# A nanobody against otu1: design review

The starting design was a 125-residue nanobody (VHH) placed against the putative ubiquitin thioesterase otu1 of Schizosaccharomyces pombe. All structures and binding effects described here came from computational prediction, not laboratory measurement.

Target sequence: MSSLRLRLKYENQSAVETVEANATVGSFLDLVAAKFSLPRNSIALKFGFPPQDIPLVNSDVPLSTLVSSGQQILVLKNAATSFSTNEPAKPPIPNAATKPTFPPQTEISNPPAVSHQSKNTSQDPPYVSTPIGDIALRVMPDDNSCLFRALSKPLGFSPYELREIVANQVLSNPDIYSTAILGKPSIEYASWIRKETSWGGYIELSILSSHFGVEICSVDVKTGRVDSYNPQPATGQRTYIVYSGIHYDLAALAAVLWDTDVDVVLFDASDVTITPYVQQLASLLKNMHYYTDTASFSIRCTICGTGLVGEKDATAHALATGHTQFGEY

Starting binder sequence: DVQLVESGGGLVQPGGSLRLSCAASGFTFSHYDVGWFRQAPGKEREFIGTISGGGSYTYYAVSEKGRFTISRDNSKNTLYLQMNSLRPEDTAVYYCAADFGTSYEFRSPRAYDYWGQGTLVTVSS

In silico complex, binder last:
């Protein structure tokens, strides 16, 4: 008896599902619809590289004839008022002799992964083993969107969308987000935070926490300090980010170290055991020197190459130039 | 409907240059990171690089950083790959891909939600 283990990805959500080898396209579509709370008729599925449509018209076909275990399945929602076709008509394909494009779907299946997880050539992320599993660091790209990238998975929105939420909250609440609080008029702050070169900090964390009702805990690598951003109202969920001086990363409970799509990144806010586990991760990271000491490091703008001393110098450089990517010297 | 369409592939001699384009439609192009991958025959898809939505940040595979340049023109909804000093080992189908935002492993094909159909580049004397 065999089964298929598939990664489902829908917008900002993902899941790993194990289905029986004899599961049909139709039964799988029902599972996907239930998993993501989507109307069954609105769902399109793609697989492989490049992504190709899973034919949905023959719902009795065994899924295993179309996909292989370990593949990612992209889940797409067709809009009810979509500008795509109301009735999916097969496109008439001109067969004129044009330049070769990609080959058509000629394979019955892509070759399955021939190796176990241990063949992953990436080094394991930093992690600590705990009674509930591995708490791992998920490292964000080294740019000024790192706060928003770290929060994208737990909050379910892209970095751009999170910046828009912040900007809109600032504009909608000018009595709260005054010039005294922001350091500039709310209109200017909103325009500024929309730029991908603008770094986020405590204002953004507070706004996002309250907007989503999710407690955000920032754990400082150097000190082990926990700064909690508590929502009003609260959903009872908490997420953890790891602050290393000028960079934010995400702490996750990694069911599979090499597979970020199955991370647990939202925790019950009443669970008192998780924060100490993330502090253990921070302690590991401190021992690896995974932090910027803002008082003592020479740093360099990676955009223009200017040498800088400490966080104050980096902040002044960012304000003067708009350059906000920094590396250690 | 989200579409990514690569163009500019073809036959080029070793040492030559080629510029690939990827036309994007069906989404607000400037809001999302986009990148290039390639797949040589019999090999897995290989990350080339990615560029942030506004174009301020680029990330390259280490092996490609000196020869390839990624750029975007958000007014034309177009992603570019400039390839210089081409070698026969660069022969592959080149794909553009869009990352809609909730994966943190941007070097992996799994991070990318939408893909073009590819354009073939052949480097041969």

Numbering is sequential along each chain and follows no antibody scheme. The binder's CDR2 loop hydrogen-bonded to target Glu196 through Ser52, Gly54, Gly55 and Ser56. In CDR1, His31 met target Tyr160, and Asp33 formed a salt bridge with target Arg149. In CDR3, Tyr104 nestled among target Arg138, Met140, Lys153, Leu250 and Thr260, while Phe106 rested on target Pro141.

## S30R, T50A and V62K

Binder Ser30 (CDR1), Thr50 (CDR2) and Val62 (framework) had no consistent contact with the target. On a first computed pass, mutating them together seemed to help binding, and this variant became the parent sequence.

The new side chains also stayed clear of the target, but the binder shifted, bringing its Thr102 and Asp113 to target Arg7. The benefit was probably indirect and could not be assigned to one mutation.

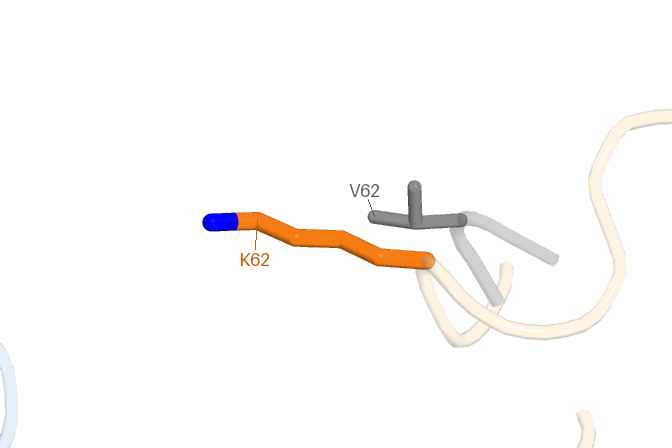
V62K is shown with the old side chain gray and the new one orange; target residues, blue in close-ups, are too distant to appear here. In every panel, a dashed line is a polar contact in that particular model; only those that persist from model to model count as bonds in the text.

## R30S, K62V and S103L

This variant restored binder Ser30 and Val62 and replaced Ser103 in CDR3; none of the outgoing residues steadily touched the target. With these mutations, the binder was predicted to underperform the parent sequence, which was kept.

Leu103 leaned against target Arg7, while the binder moved and its His31 and Tyr32 lost interactions with target Ser158, Tyr160 and Glu161. That disturbance of CDR1 may have outweighed the new packing.

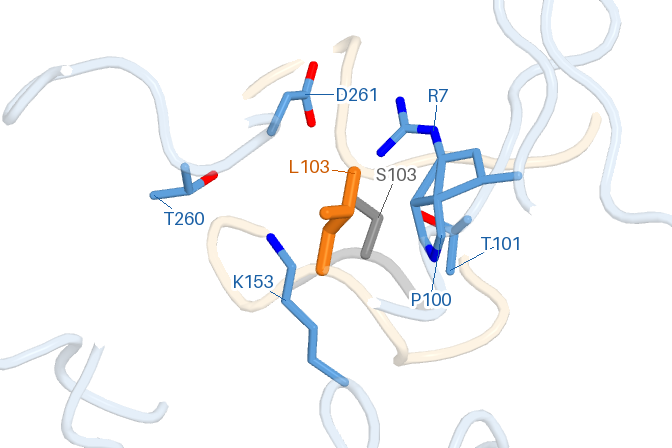
S103L is shown with target Arg7, Lys153, Thr260 and Asp261 among its neighbours.

## K62D and F106W

Binder Lys62 lay off the interface, whereas Phe106 rested on target Pro141. Calculations indicated that the two mutations disfavored complex formation, and they were set aside.

Trp106 met the same proline, so the larger ring found no new partner, and Asp62 found none at all. The same CDR1 interactions disappeared again, although either mutation could have been responsible.

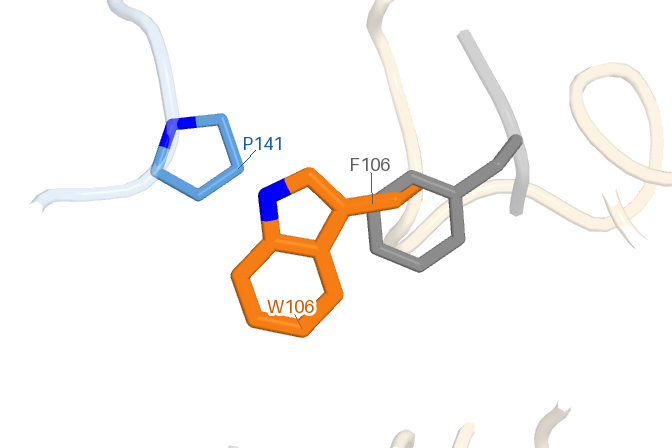
F106W is shown beside target Pro141.

## R30S

Binder Arg30, which had no stable target partner, was reverted alone. The modelled interface became neither stronger nor weaker, and the parent sequence kept arginine.

Ser30 made no lasting contact either, and a shift in pose traded interactions elsewhere. Arginine here therefore seemed unnecessary for the earlier gain.

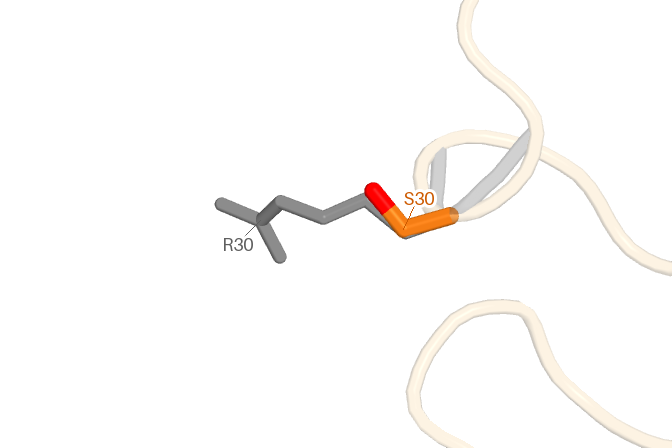
R30S is shown with the old binder superimposed on the new pose and no target residue within drawing range.

## G55S

Binder Gly55 hydrogen-bonded to target Glu196 through its backbone. The predicted verdict on serine was unchanged binding, so glycine stayed.

Ser55 preserved the bond, plausibly because a main-chain interaction can survive a small added side chain. New framework contacts with target Lys90 and Asn95 brought no evident net benefit.

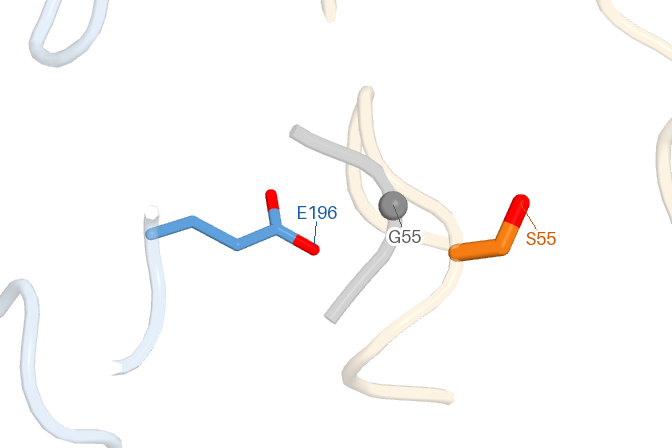
G55S is shown beside target Glu196.

## G53Y and E64V

Binder Gly53 in CDR2 only grazed target Glu196, and framework Glu64 had no regular partner. The variant was expected to bind more avidly than the parent sequence, and both mutations were carried forward.

Tyr53 packed against target Pro159, Tyr160 and Glu196 and hydrogen-bonded to target Arg163, while Val64 remained uninvolved. The pose shifted and some CDR3 contacts lapsed. Tyrosine offered the likelier explanation, with a ring to cover surface that glycine left bare and a hydroxyl suited to a polar edge, but it was not tested alone.

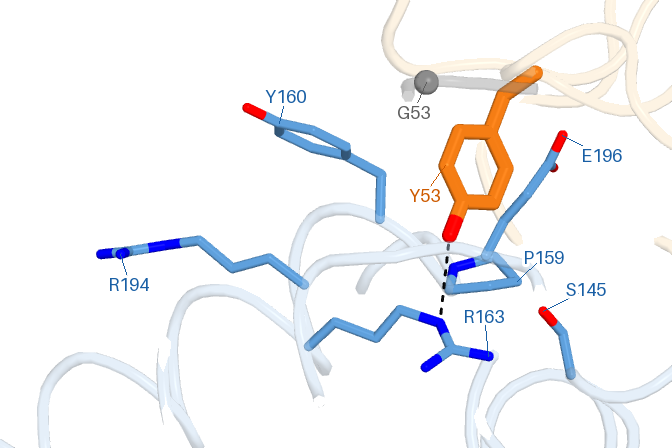
G53Y is shown among target Ser145, Pro159, Tyr160, Arg163, Arg194 and Glu196.

## K62D

Binder Lys62, still without a steady target contact, was changed to aspartate by itself. In the prediction, this seemed to hurt binding, and lysine was retained.

Asp62 did not engage the target, yet the binder repositioned. Its Arg110 lost a salt bridge to target Asp259, and its Tyr32 left target Ser158 and Glu161. The charge reversal presumably acted indirectly, since local contacts did not explain it.

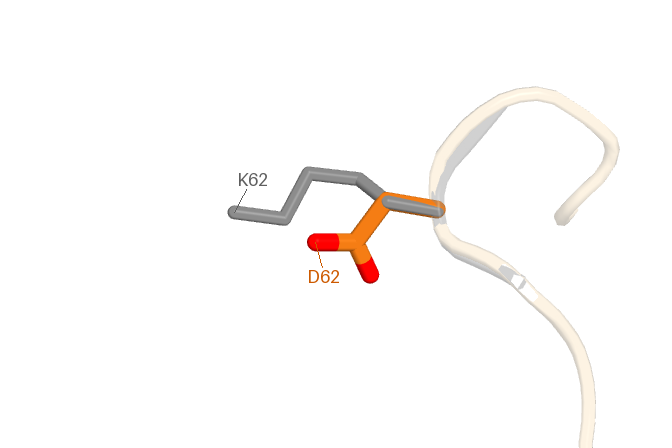
K62D is shown with the old binder overlaid on the new pose and no target residue near enough to draw.

## G54E and K62D

Binder Gly54 made a backbone hydrogen bond to target Glu196, while Lys62 had no partner. With both mutations included, the binder was predicted to track the parent sequence closely, and neither was adopted.

Glu54 kept that bond and added packing and a hydrogen bond to the backbone of target Glu196, but also brought like charges together. In the shifted pose, it may have offset the cost of Asp62.

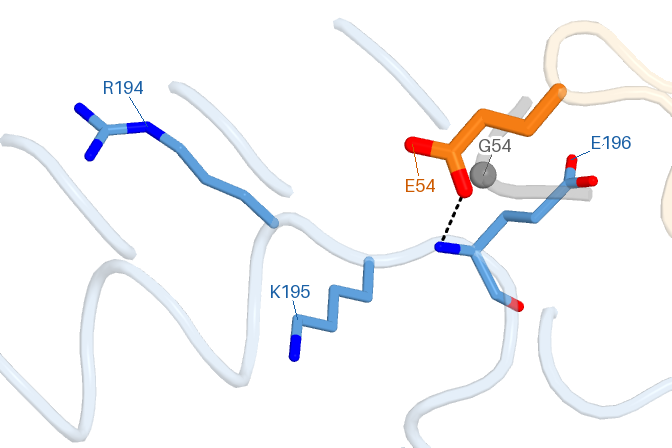
G54E is shown with target Arg194, Lys195 and Glu196.

## Y57N, G101L and R110S

Binder Tyr57 lay across target Asp143, Asn144, Glu196 and Thr197. Binder Gly101 skimmed the surface around target Phe157, and binder Arg110 paired with target Asp259 and Asp261. Calculations found the three mutations neutral toward complex formation, leaving the parent sequence in place.

Asn57 touched target Asp143 and hydrogen-bonded to target Glu196, Ser110 gave up the salt bridges, and Leu101 reached target Arg5, Arg7, Val16 and Gly156 as the pose changed. The leucine's packing may have balanced losses at the other sites.

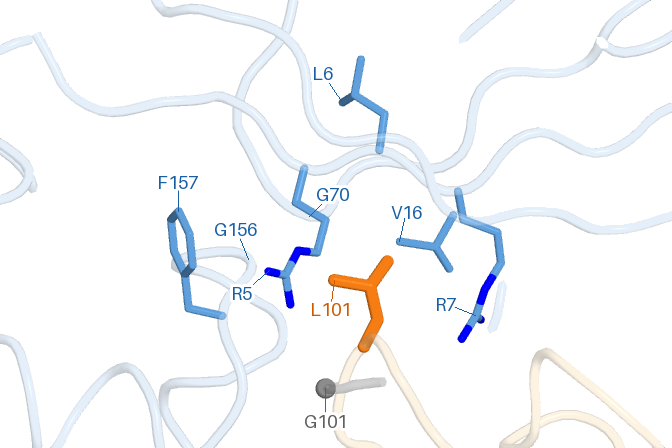
G101L is shown with neighbours including target Arg5, Arg7, Val16, Gly156 and Phe157.

## K62D, A98K and F100R

Binder Lys62 and Ala98 had no persistent target contacts, and Phe100 only brushed target Ser158. Under these mutations the modelled interface became stronger, and the variant took over as the parent sequence.

None of the new residues held a target contact. Instead the pose adjusted, settling binder Thr102 against target Gly156 and Phe157 and releasing binder Tyr32 from target Ser158 and Glu161. Because K62D alone had been unfavorable, the CDR3 pair probably supplied the gain, perhaps by reshaping the loop. The Tyr32 contacts appeared dispensable in this setting.

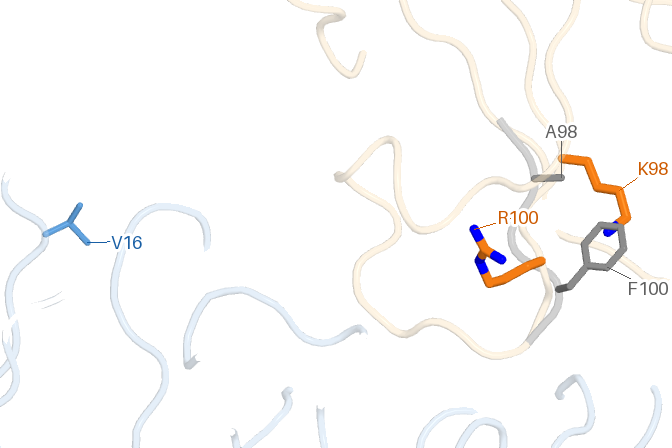
F100R and A98K are shown with target Val16.

## H31V

Binder His31 both packed against and hydrogen-bonded to target Tyr160. The computed verdict on valine was unchanged binding, and histidine remained.

Val31 contacted target Tyr160 and Glu161 without the hydrogen bond, suggesting that packing was enough at this position.

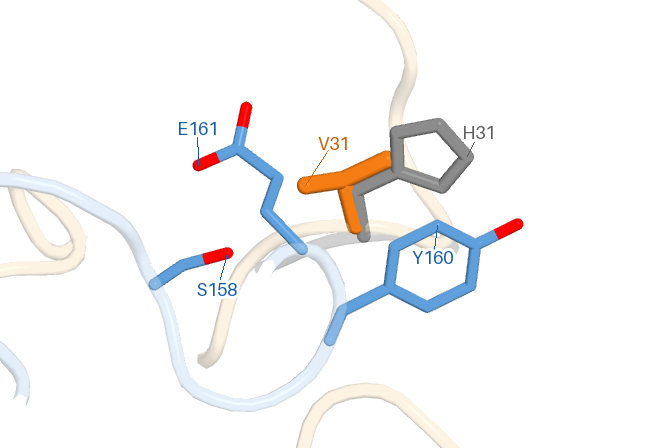
H31V is shown with target Ser158, Tyr160 and Glu161.

## G55R and G101N

Binder Gly55 bonded through its backbone to target Glu196, and Gly101 lightly touched target Ser152 and Phe157 through Pro159. The variant was expected to bind less avidly than the parent sequence and was dropped.

Arg55 kept the backbone bond and Asn101 met target Ser158. However, binder Tyr53 lost its hydrogen bond to target Arg163, as did binder Glu105 to target Thr260. Replacing flexible glycines may have strained either loop.

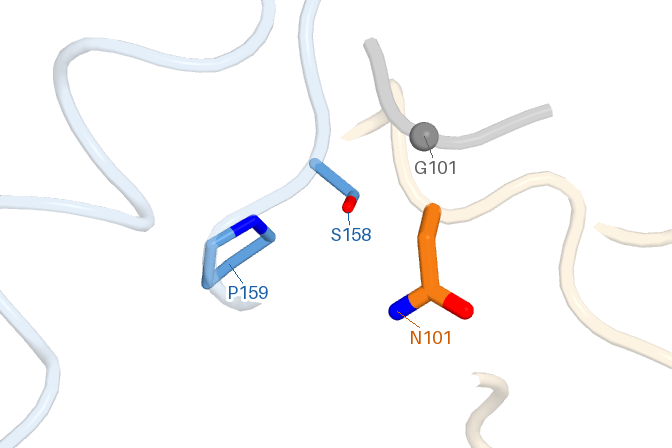
G101N is shown beside target Ser158 and Pro159.

## R30S, D62V and V64E

These mutations restored starting residues at binder Arg30, which grazed target Tyr160, and at Asp62 and Val64, which lacked steady partners. The combination seemed binding-neutral in the prediction, so the parent sequence stood.

The restored residues made no stable contacts. Tolerance of Glu64 supported the inference that Tyr53 had driven the gain when G53Y and E64V arrived together.

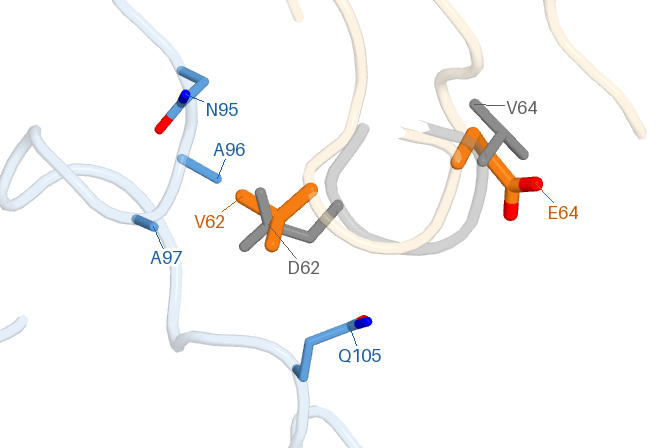
D62V and V64E are shown with target Asn95, Ala96, Ala97 and Gln105, with the old binder superimposed on the new pose.

## R30S and F106W

Binder Arg30 sat at the fringe of target Tyr160, and Phe106 lay on target Pro141. With both mutations, the binder was predicted to roughly match the parent sequence, which was retained.

Ser30 and Trp106 reproduced those contacts. Either aromatic ring appeared to suit the proline, hinting that K62D caused the earlier setback when paired with F106W, although the backgrounds differed.

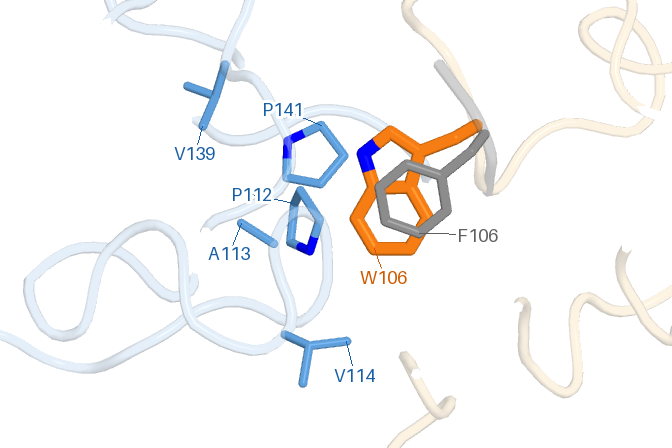
F106W is shown with target Pro112, Ala113, Val114, Val139 and Pro141, with the old binder overlaid on the new pose.

## The resulting design

The best design carried S30R, T50A, G53Y, V62D, E64V, A98K and F100R. Its predicted binding was far better than that of the start, and its interface was modelled with confidence.

Final binder sequence: DVQLVESGGGLVQPGGSLRLSCAASGFTFRHYDVGWFRQAPGKEREFIGAISYGGSYTYYADSVKGRFTISRDNSKNTLYLQMNSLRPEDTAVYYCAKDRGTSYEFRSPRAYDYWGQGTLVTVSS

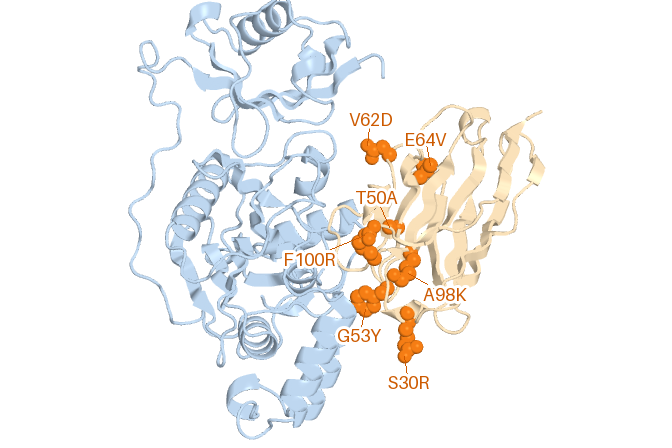
The whole final complex is shown with the target pale blue, the binder pale orange and the side chains that differ from the start as orange spheres.

## What otu1 wants from a binder

The predictions favored a CDR2 that hydrogen-bonded to target Glu196 through serines at 52 and 56 and the backbone of residues 54 to 56. They also favored tyrosine at binder position 53, covering target Pro159 and Tyr160 and reaching target Arg163. Binder Tyr57 and Tyr59 extended the interface toward target Pro141, Asp143 and Asn144.

Binder position 106 accepted phenylalanine or tryptophan against target Pro141, and position 31 accepted histidine or valine against target Tyr160. Binder Tyr104 kept its broad packing and its hydrogen bond to target Asp263, and binder Asp33 stayed paired with target Arg149, though neither was varied. Binder Arg110 complemented target Asp259 but was replaceable alongside other mutations.

The predictions argued against K62D alone or with F106W, against G55R with G101N, and against S103L combined with R30S and K62V. They favored Lys98 with Arg100 in the binder's CDR3 despite their lack of direct contacts, so mutations outside the interface are best judged in combination and by their effect on the whole pose.